Scientist: What surface does this nanobody cover on the serine-protein kinase RsbW?

The target is: MNDKIELKLPSKPEYISLIRLTASSIANNIDLNVDEIEDIKVCISEACINVLNFADTEEINVLFNLKEDGIYIEIKDVLEDIPEDVEHSKQGIMGLLIINSLMDSVEFKDSHIIMIKYI

The starting binder is: QVQLQESGGGLVQPGGSLRLSCAASGSISSFIAVGWYRQAPGKQRELVAAILRNGSIYYADSVKGRFTISRDNAKNTVYLQMNSLKPEDTAVYYCTARDDILLKDYWGQGTQVTVSS

A model of the two together, with the target as the first chain:
Amino acid sequence: MNDKIELKLPSKPEYISLIRLTASSIANNIDLNVDEIEDIKVCISEACINVLNFADTEEINVLFNLKEDGIYIEIKDVLEDIPEDVEHSKQGIMGLLIINSLMDSVEFKDSHIIMIKYI
Amino acid sequence: QVQLQESGGGLVQPGGSLRLSCAASGSISSFIAVGWYRQAPGKQRELVAAILRNGSIYYADSVKGRFTISRDNAKNTVYLQMNSLKPEDTAVYYCTARDDILLKDYWGQGTQVTVSS
């Protein structure tokens, strides 16, 4: 399996729910349990909020890549190094902690976060 | 709306111990994360410890091996056991919780911990 699904949405908080629903729909077709799917949805929310709070962009870009060993989720413009003295910094720092704790693998490449949940 | 109330702060000598408690007015099992921040005079508020709903635990490097976070879901309470306290641990300690549904942070009013001879 090597299916790719790409979402490009306005950078607005109301679209996070659509991304979560899409993730749930995609993940139900692979061997993940309810708790793993909920973890994915939480991590997508935290990454998208990072984009809303820290990126100077008009779009949220999400790529779902369904592979043989799991689901790979790539989100553009997620800031890894959040200064502690900016607005929303506490929320952002906790958000990245949550992502690193709930996903099986997390990597930052070319201003993208790549989050993986293995099956 | 969830309310968080800290207790257990106080004055303690170096090498001493304190146990902080954080009572929540709602179920803490529904939060993505619960934890403790601290703010020393003239410094930024820093994350000390957190426990996630999947059981994962985070500690700041400065407290590893000395502090232990735990929770009691039946009592809706989060604990921070602080051992081998040092003067640099002096701060106001804040309880925090992160809600999954609204992605909202809740904060307590804080409890003072002072480590001094």

Colleague: A mostly helical face, with hydrophobic side chains beside charged ones. All structures and outcomes here are computed, not measured. Numbering is sequential along each chain, without an antibody scheme.

Scientist: In the binder's CDR2, Asn54 touches target Leu102, and Tyr58 touches target Leu97. Taking the start as the reference, should I expect N54S with Y58W to leave binding intact, or change it?

Colleague: Change it, much for the worse, by prediction. No reliable pose emerges, and neither change can be blamed alone.

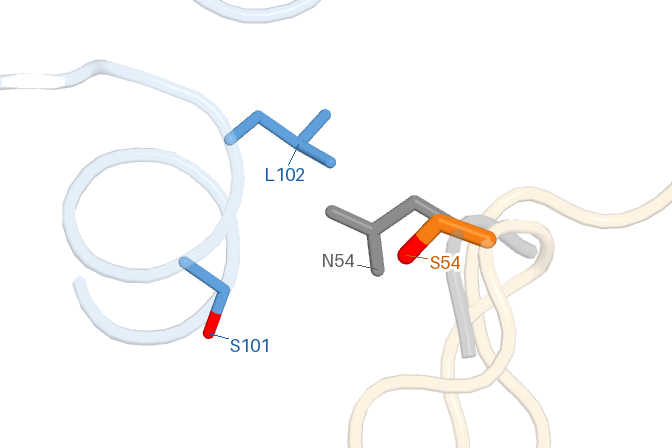
N54S is overlaid on the reference pose, with the old side chain gray, the new one orange, and target Ser101 and Leu102 blue. The close-ups each come from a single predicted structure, whose polar contacts are dashed; the text follows the consensus of the predictions, so the two can differ.

Scientist: Binder Leu103, in CDR3, rests against target Ser45 and Ile49. Does L103Y impair binding?

Colleague: No, predicted binding stays about the same. Tyrosine keeps those contacts, reaches target Ile16, and hydrogen-bonds to target Ser45 and, through its own backbone, Gln91. The extra contacts bring no evident benefit, so leucine stays.

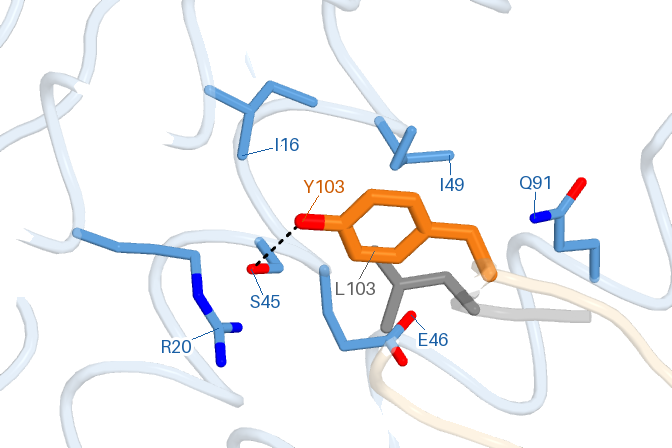
L103Y is shown with target Ile16, Ser45, Ile49 and Gln91.

Scientist: How would N54F alone, replacing the asparagine against target Leu102, change engagement?

Colleague: It weakens predicted engagement and leaves the pose uncertain. A bulky ring may fit poorly where a small polar amide sits.

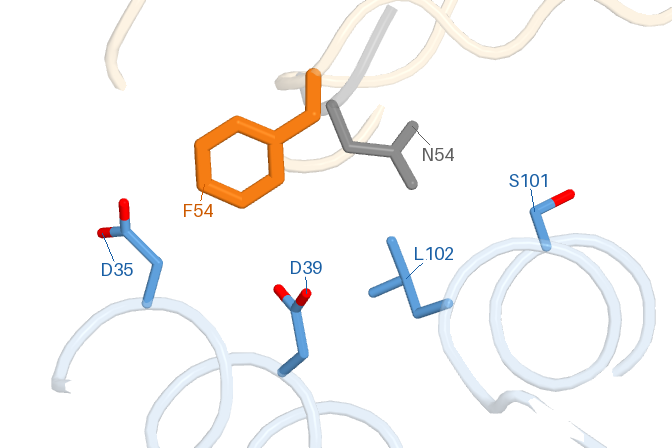
N54F is overlaid on the reference pose near target Ser101 and Leu102.

Scientist: Binder Arg98, in CDR3, forms a salt bridge with target Glu46, hydrogen-bonds to the backbone of target Gln91, and lies against that residue, Met94 and Ile98. Should I expect R98Y to leave binding intact?

Colleague: Expect it to become far worse, with no dependable pose. Tyrosine offers bulk but no positive charge, so losing the salt bridge is a likely cause.

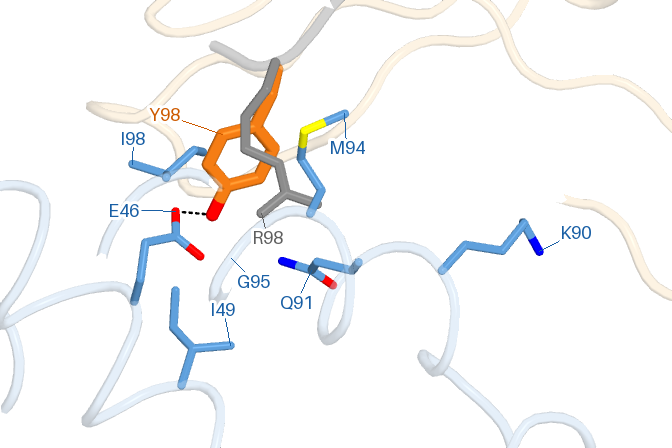
R98Y is shown with target Glu46, Gln91, Met94 and Ile98.

Scientist: Binder Ala50, in CDR2, touches target Met94. Does A50T impair binding?

Colleague: No, modelled binding is essentially intact. Threonine touches the same methionine, suggesting room for a slightly larger residue but no reward. The reference stands.

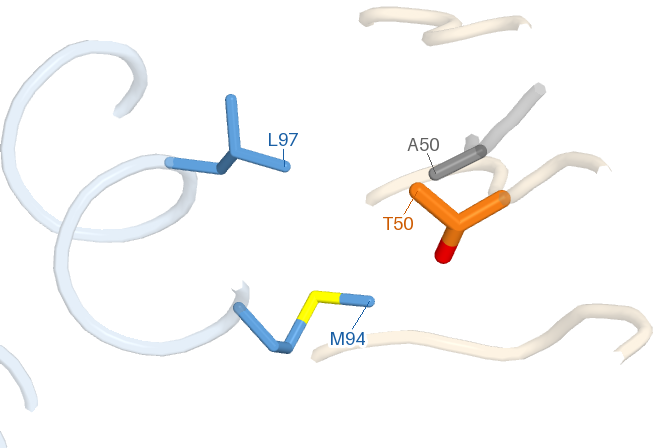
A50T is shown with target Met94 and Leu97.

Scientist: How would Y58F with R98L change engagement, given that the tyrosine meets target Leu97 and the arginine pairs with target Glu46?

Colleague: Predicted engagement weakens greatly, and the candidate cannot be placed confidently. Leucine cannot form the salt bridge, though losing the tyrosine's hydroxyl could also matter.

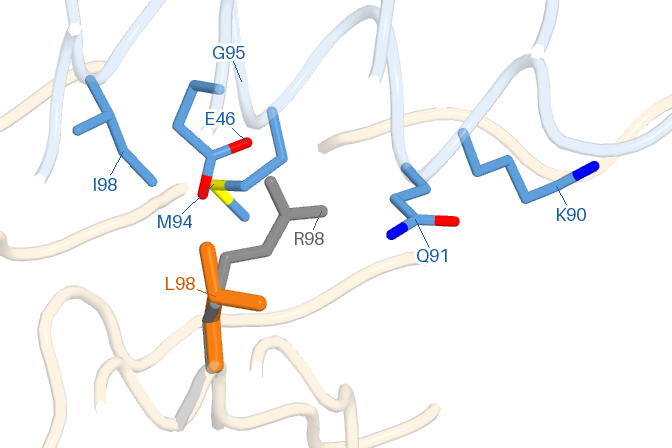
R98L is shown with target Glu46, Gln91, Met94 and Ile98.

Scientist: Binder Leu52, in CDR2, sits against target Ile98, Ser101 and Leu102. Should I expect L52F to leave binding intact, or change it?

Colleague: Change it, much for the better, in the prediction. Phenylalanine keeps target Ile98 and Ser101 and trades Leu102 for Leu97. Its broad ring probably covers this hydrophobic stretch of helix more fully. This candidate becomes the reference.

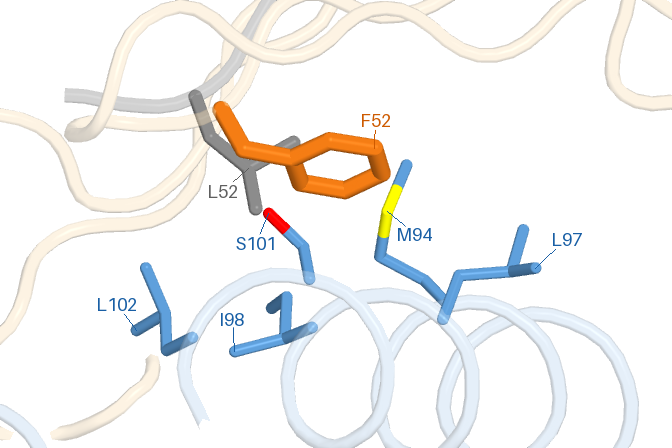
L52F is shown with target Leu97, Ile98, Ser101 and Leu102.

Scientist: Binder Leu103 now touches target Ser45, Glu46 and Ile49. Does L103H impair binding?

Colleague: No, it improves predicted binding. Histidine keeps those neighbours, adds target Val42 and hydrogen-bonds to target Glu46. A compact polar ring may suit this partly acidic spot. The reference now carries L52F and L103H.

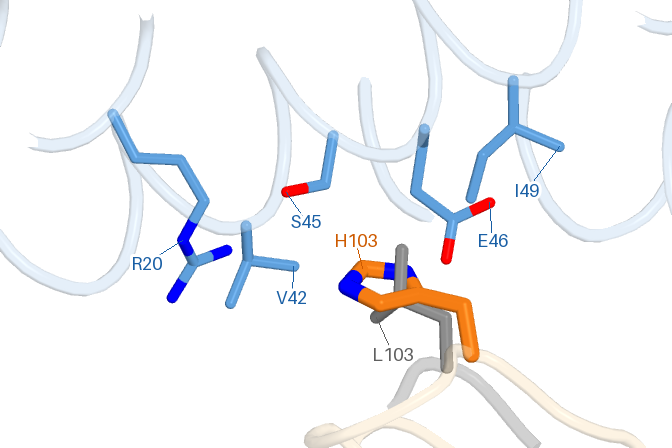
L103H is shown with target Val42, Ser45, Glu46 and Ile49.

Scientist: Binder Phe52 covers target Leu97, Ile98 and Ser101. How would F52H change engagement?

Colleague: It sharply weakens modelled engagement, leaving no trustworthy pose. A ring alone seems insufficient: histidine is smaller and more polar, probably a poor match for leucine and isoleucine.

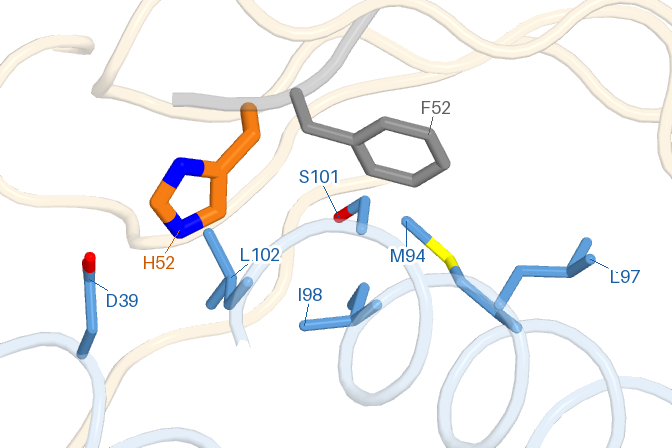
F52H is shown with target Leu97, Ile98 and Ser101.

Scientist: Binder Ile32, in CDR1, contacts target Val42 and Ile98, while binder Arg98 pairs with target Glu46. Should I expect I32L with R98Y to change binding?

Colleague: Yes, it is predicted to be far worse, with the pose unresolved. R98Y already does comparable harm alone, so this says little about I32L.

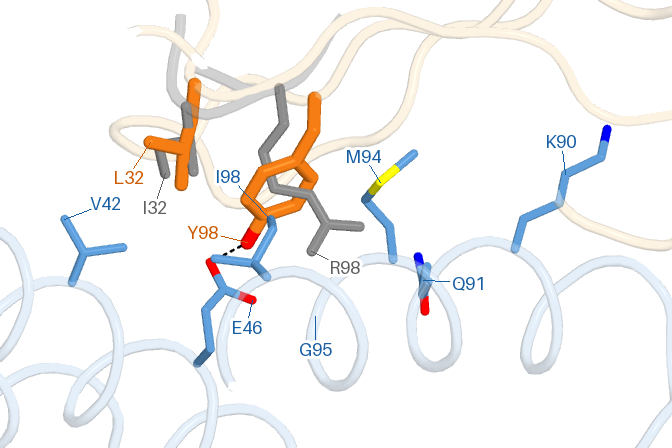
R98Y and I32L are shown with target Val42, Glu46 and Ile98.

Scientist: Binder Arg98 and His103 both make polar contacts with target Glu46. Does R98Y with H103L impair binding?

Colleague: Yes, predicted binding is severely impaired, and no convincing pose appears. Replacing both partners of that glutamate plausibly leaves its charge poorly satisfied.

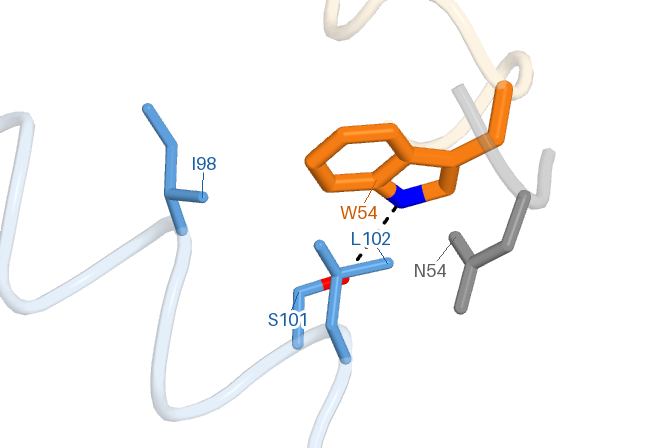
N54W is shown with target Ile98, Ser101 and Leu102.

Scientist: Before that pair in the order of candidates comes N54W, made from the same reference. There binder Asn54 touches target Leu102 and hydrogen-bonds to the backbone of target Ser101. How would N54W change engagement?

Colleague: It weakens predicted engagement. Tryptophan touches target Ile98, Ser101 and Leu102 and hydrogen-bonds to the serine, but the pose shifts. Contacts form with target Met94 and Gln91, while binder Phe52 loses target Ser101, and binder Ala33 and Arg98 lose target Ile98. Bulk here may displace the neighbours. Neither this candidate nor R98Y with H103L replaces the reference.

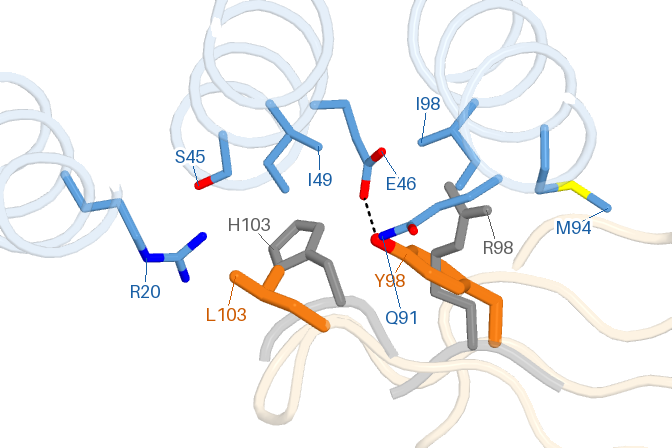
R98Y and H103L are shown with target Ser45, Glu46, Ile49 and Gln91.

Scientist: Binder Ala33, in CDR1, touches target Ile98, while binder Ile57, in CDR2, has no lasting target contact. Should I expect A33V with I57T to leave binding intact, or change it?

Colleague: Expect a change for the better. Valine reaches target Met94 as well as Ile98, and threonine makes no consistent contact. Binder Asp100 regains its starting salt bridge with target Arg20, while binder His103 loses target Val42. Fuller hydrophobic packing may explain the gain, but neither change is isolated. Both enter the reference.

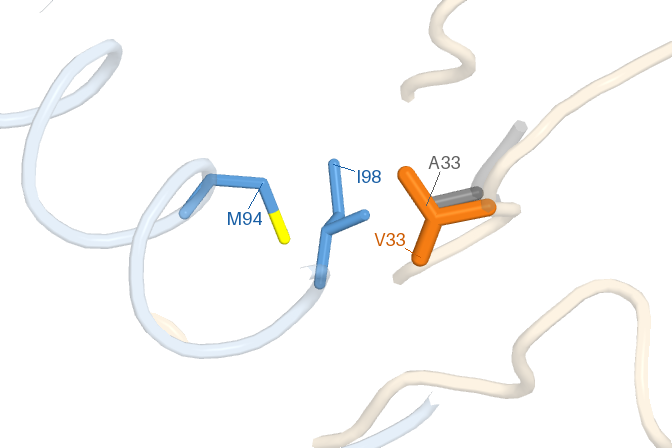
A33V is shown with target Met94 and Ile98.

Scientist: Binder Asp100, in CDR3, pairs with target Arg20, touches target Val42 and lies near the like-charged target Glu38. Binder Arg98 still pairs with target Glu46. Does R98M with D100W impair binding?

Colleague: Yes, heavily, according to the prediction, and no pose is reliable. Two salt bridges lose their binder partners, which hydrophobic bulk probably cannot offset. The share due to D100W is unknown.

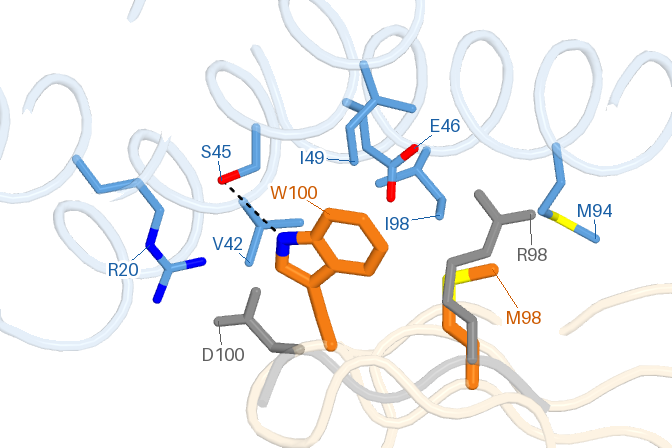
D100W and R98M are shown with target Arg20, Val42 and Glu46.

Scientist: Binder Tyr58 leans on target Leu97. How would Y58I change engagement?

Colleague: It greatly weakens computed engagement. Isoleucine still touches that leucine, and new framework contacts appear. However, binder Leu47 loses target Met94, binder Arg53 loses its salt bridge with target Asp39, and binder Asn54 loses its hydrogen bond to target Ser101. The aromatic ring may help seat CDR2 for its polar contacts.

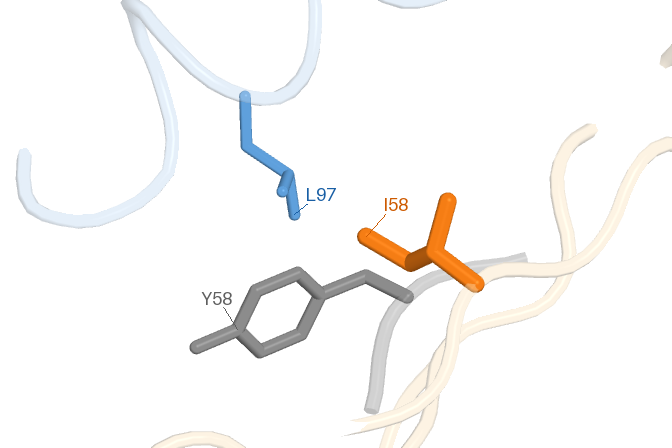
Y58I is shown with target Leu97.

Scientist: Binder Val33 meets target Met94 and Ile98, and binder Phe52 meets target Leu97, Ile98 and Ser101. Should I expect V33A with F52L to leave binding intact?

Colleague: No, predicted binding becomes far worse. Alanine loses target Met94, and leucine trades target Leu97 for Leu102, although framework Trp107 gains target Lys90. Shrinking both side chains probably leaves the hydrophobic patch less well covered.

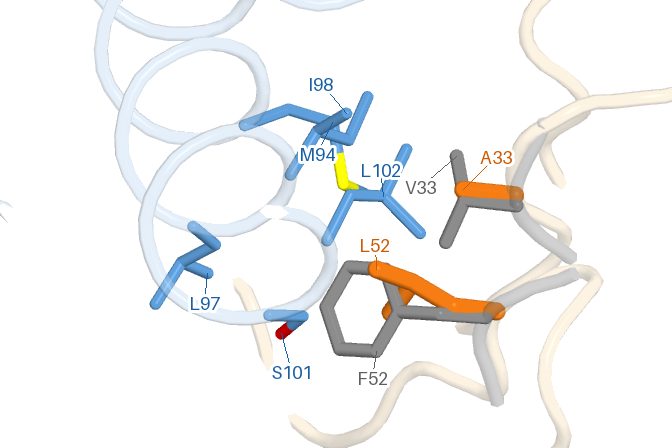
F52L and V33A are shown with target Met94, Leu97, Ile98 and Leu102.

Scientist: Which design comes out best overall?

Colleague: The one carrying A33V, L52F, I57T and L103H. It is predicted to bind far better than the start, with a confidently modelled interface.

Its sequence is: QVQLQESGGGLVQPGGSLRLSCAASGSISSFIVVGWYRQAPGKQRELVAAIFRNGSTYYADSVKGRFTISRDNAKNTVYLQMNSLKPEDTAVYYCTARDDILHKDYWGQGTQVTVSS

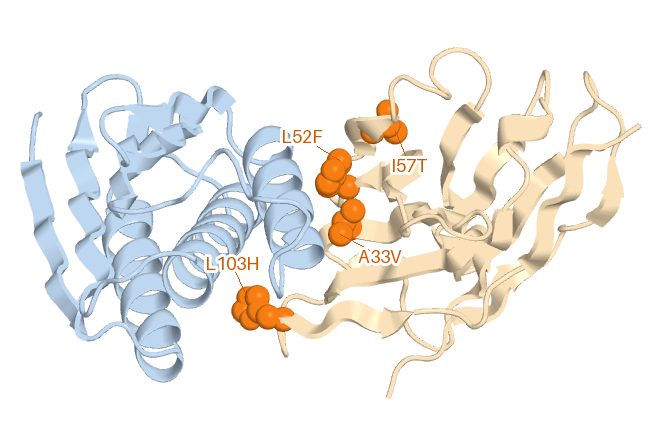
The whole final complex shows the target in pale blue, the binder in pale orange, and side chains that differ from the start as orange spheres.

Scientist: So what does this target want from a binder?

Colleague: The predictions favor hydrophobic cover over target Met94, Leu97 and Ile98, supplied by the binder's aromatic Phe52 and Tyr58 alongside aliphatic Ile32, Val33 and Leu47. They also favor matched charges: binder Arg98 against target Glu46, with binder Arg53 and Asp100 facing target Asp39 and Arg20. Histidine is preferred at binder position 103, although its only steady contact in the final model is target Ile49.

On the binder, the predictions argue against large rings in place of Asn54, a polar ring at 52, isoleucine at 58, and giving up the positive charge at 98, since every candidate without that arginine fares far worse.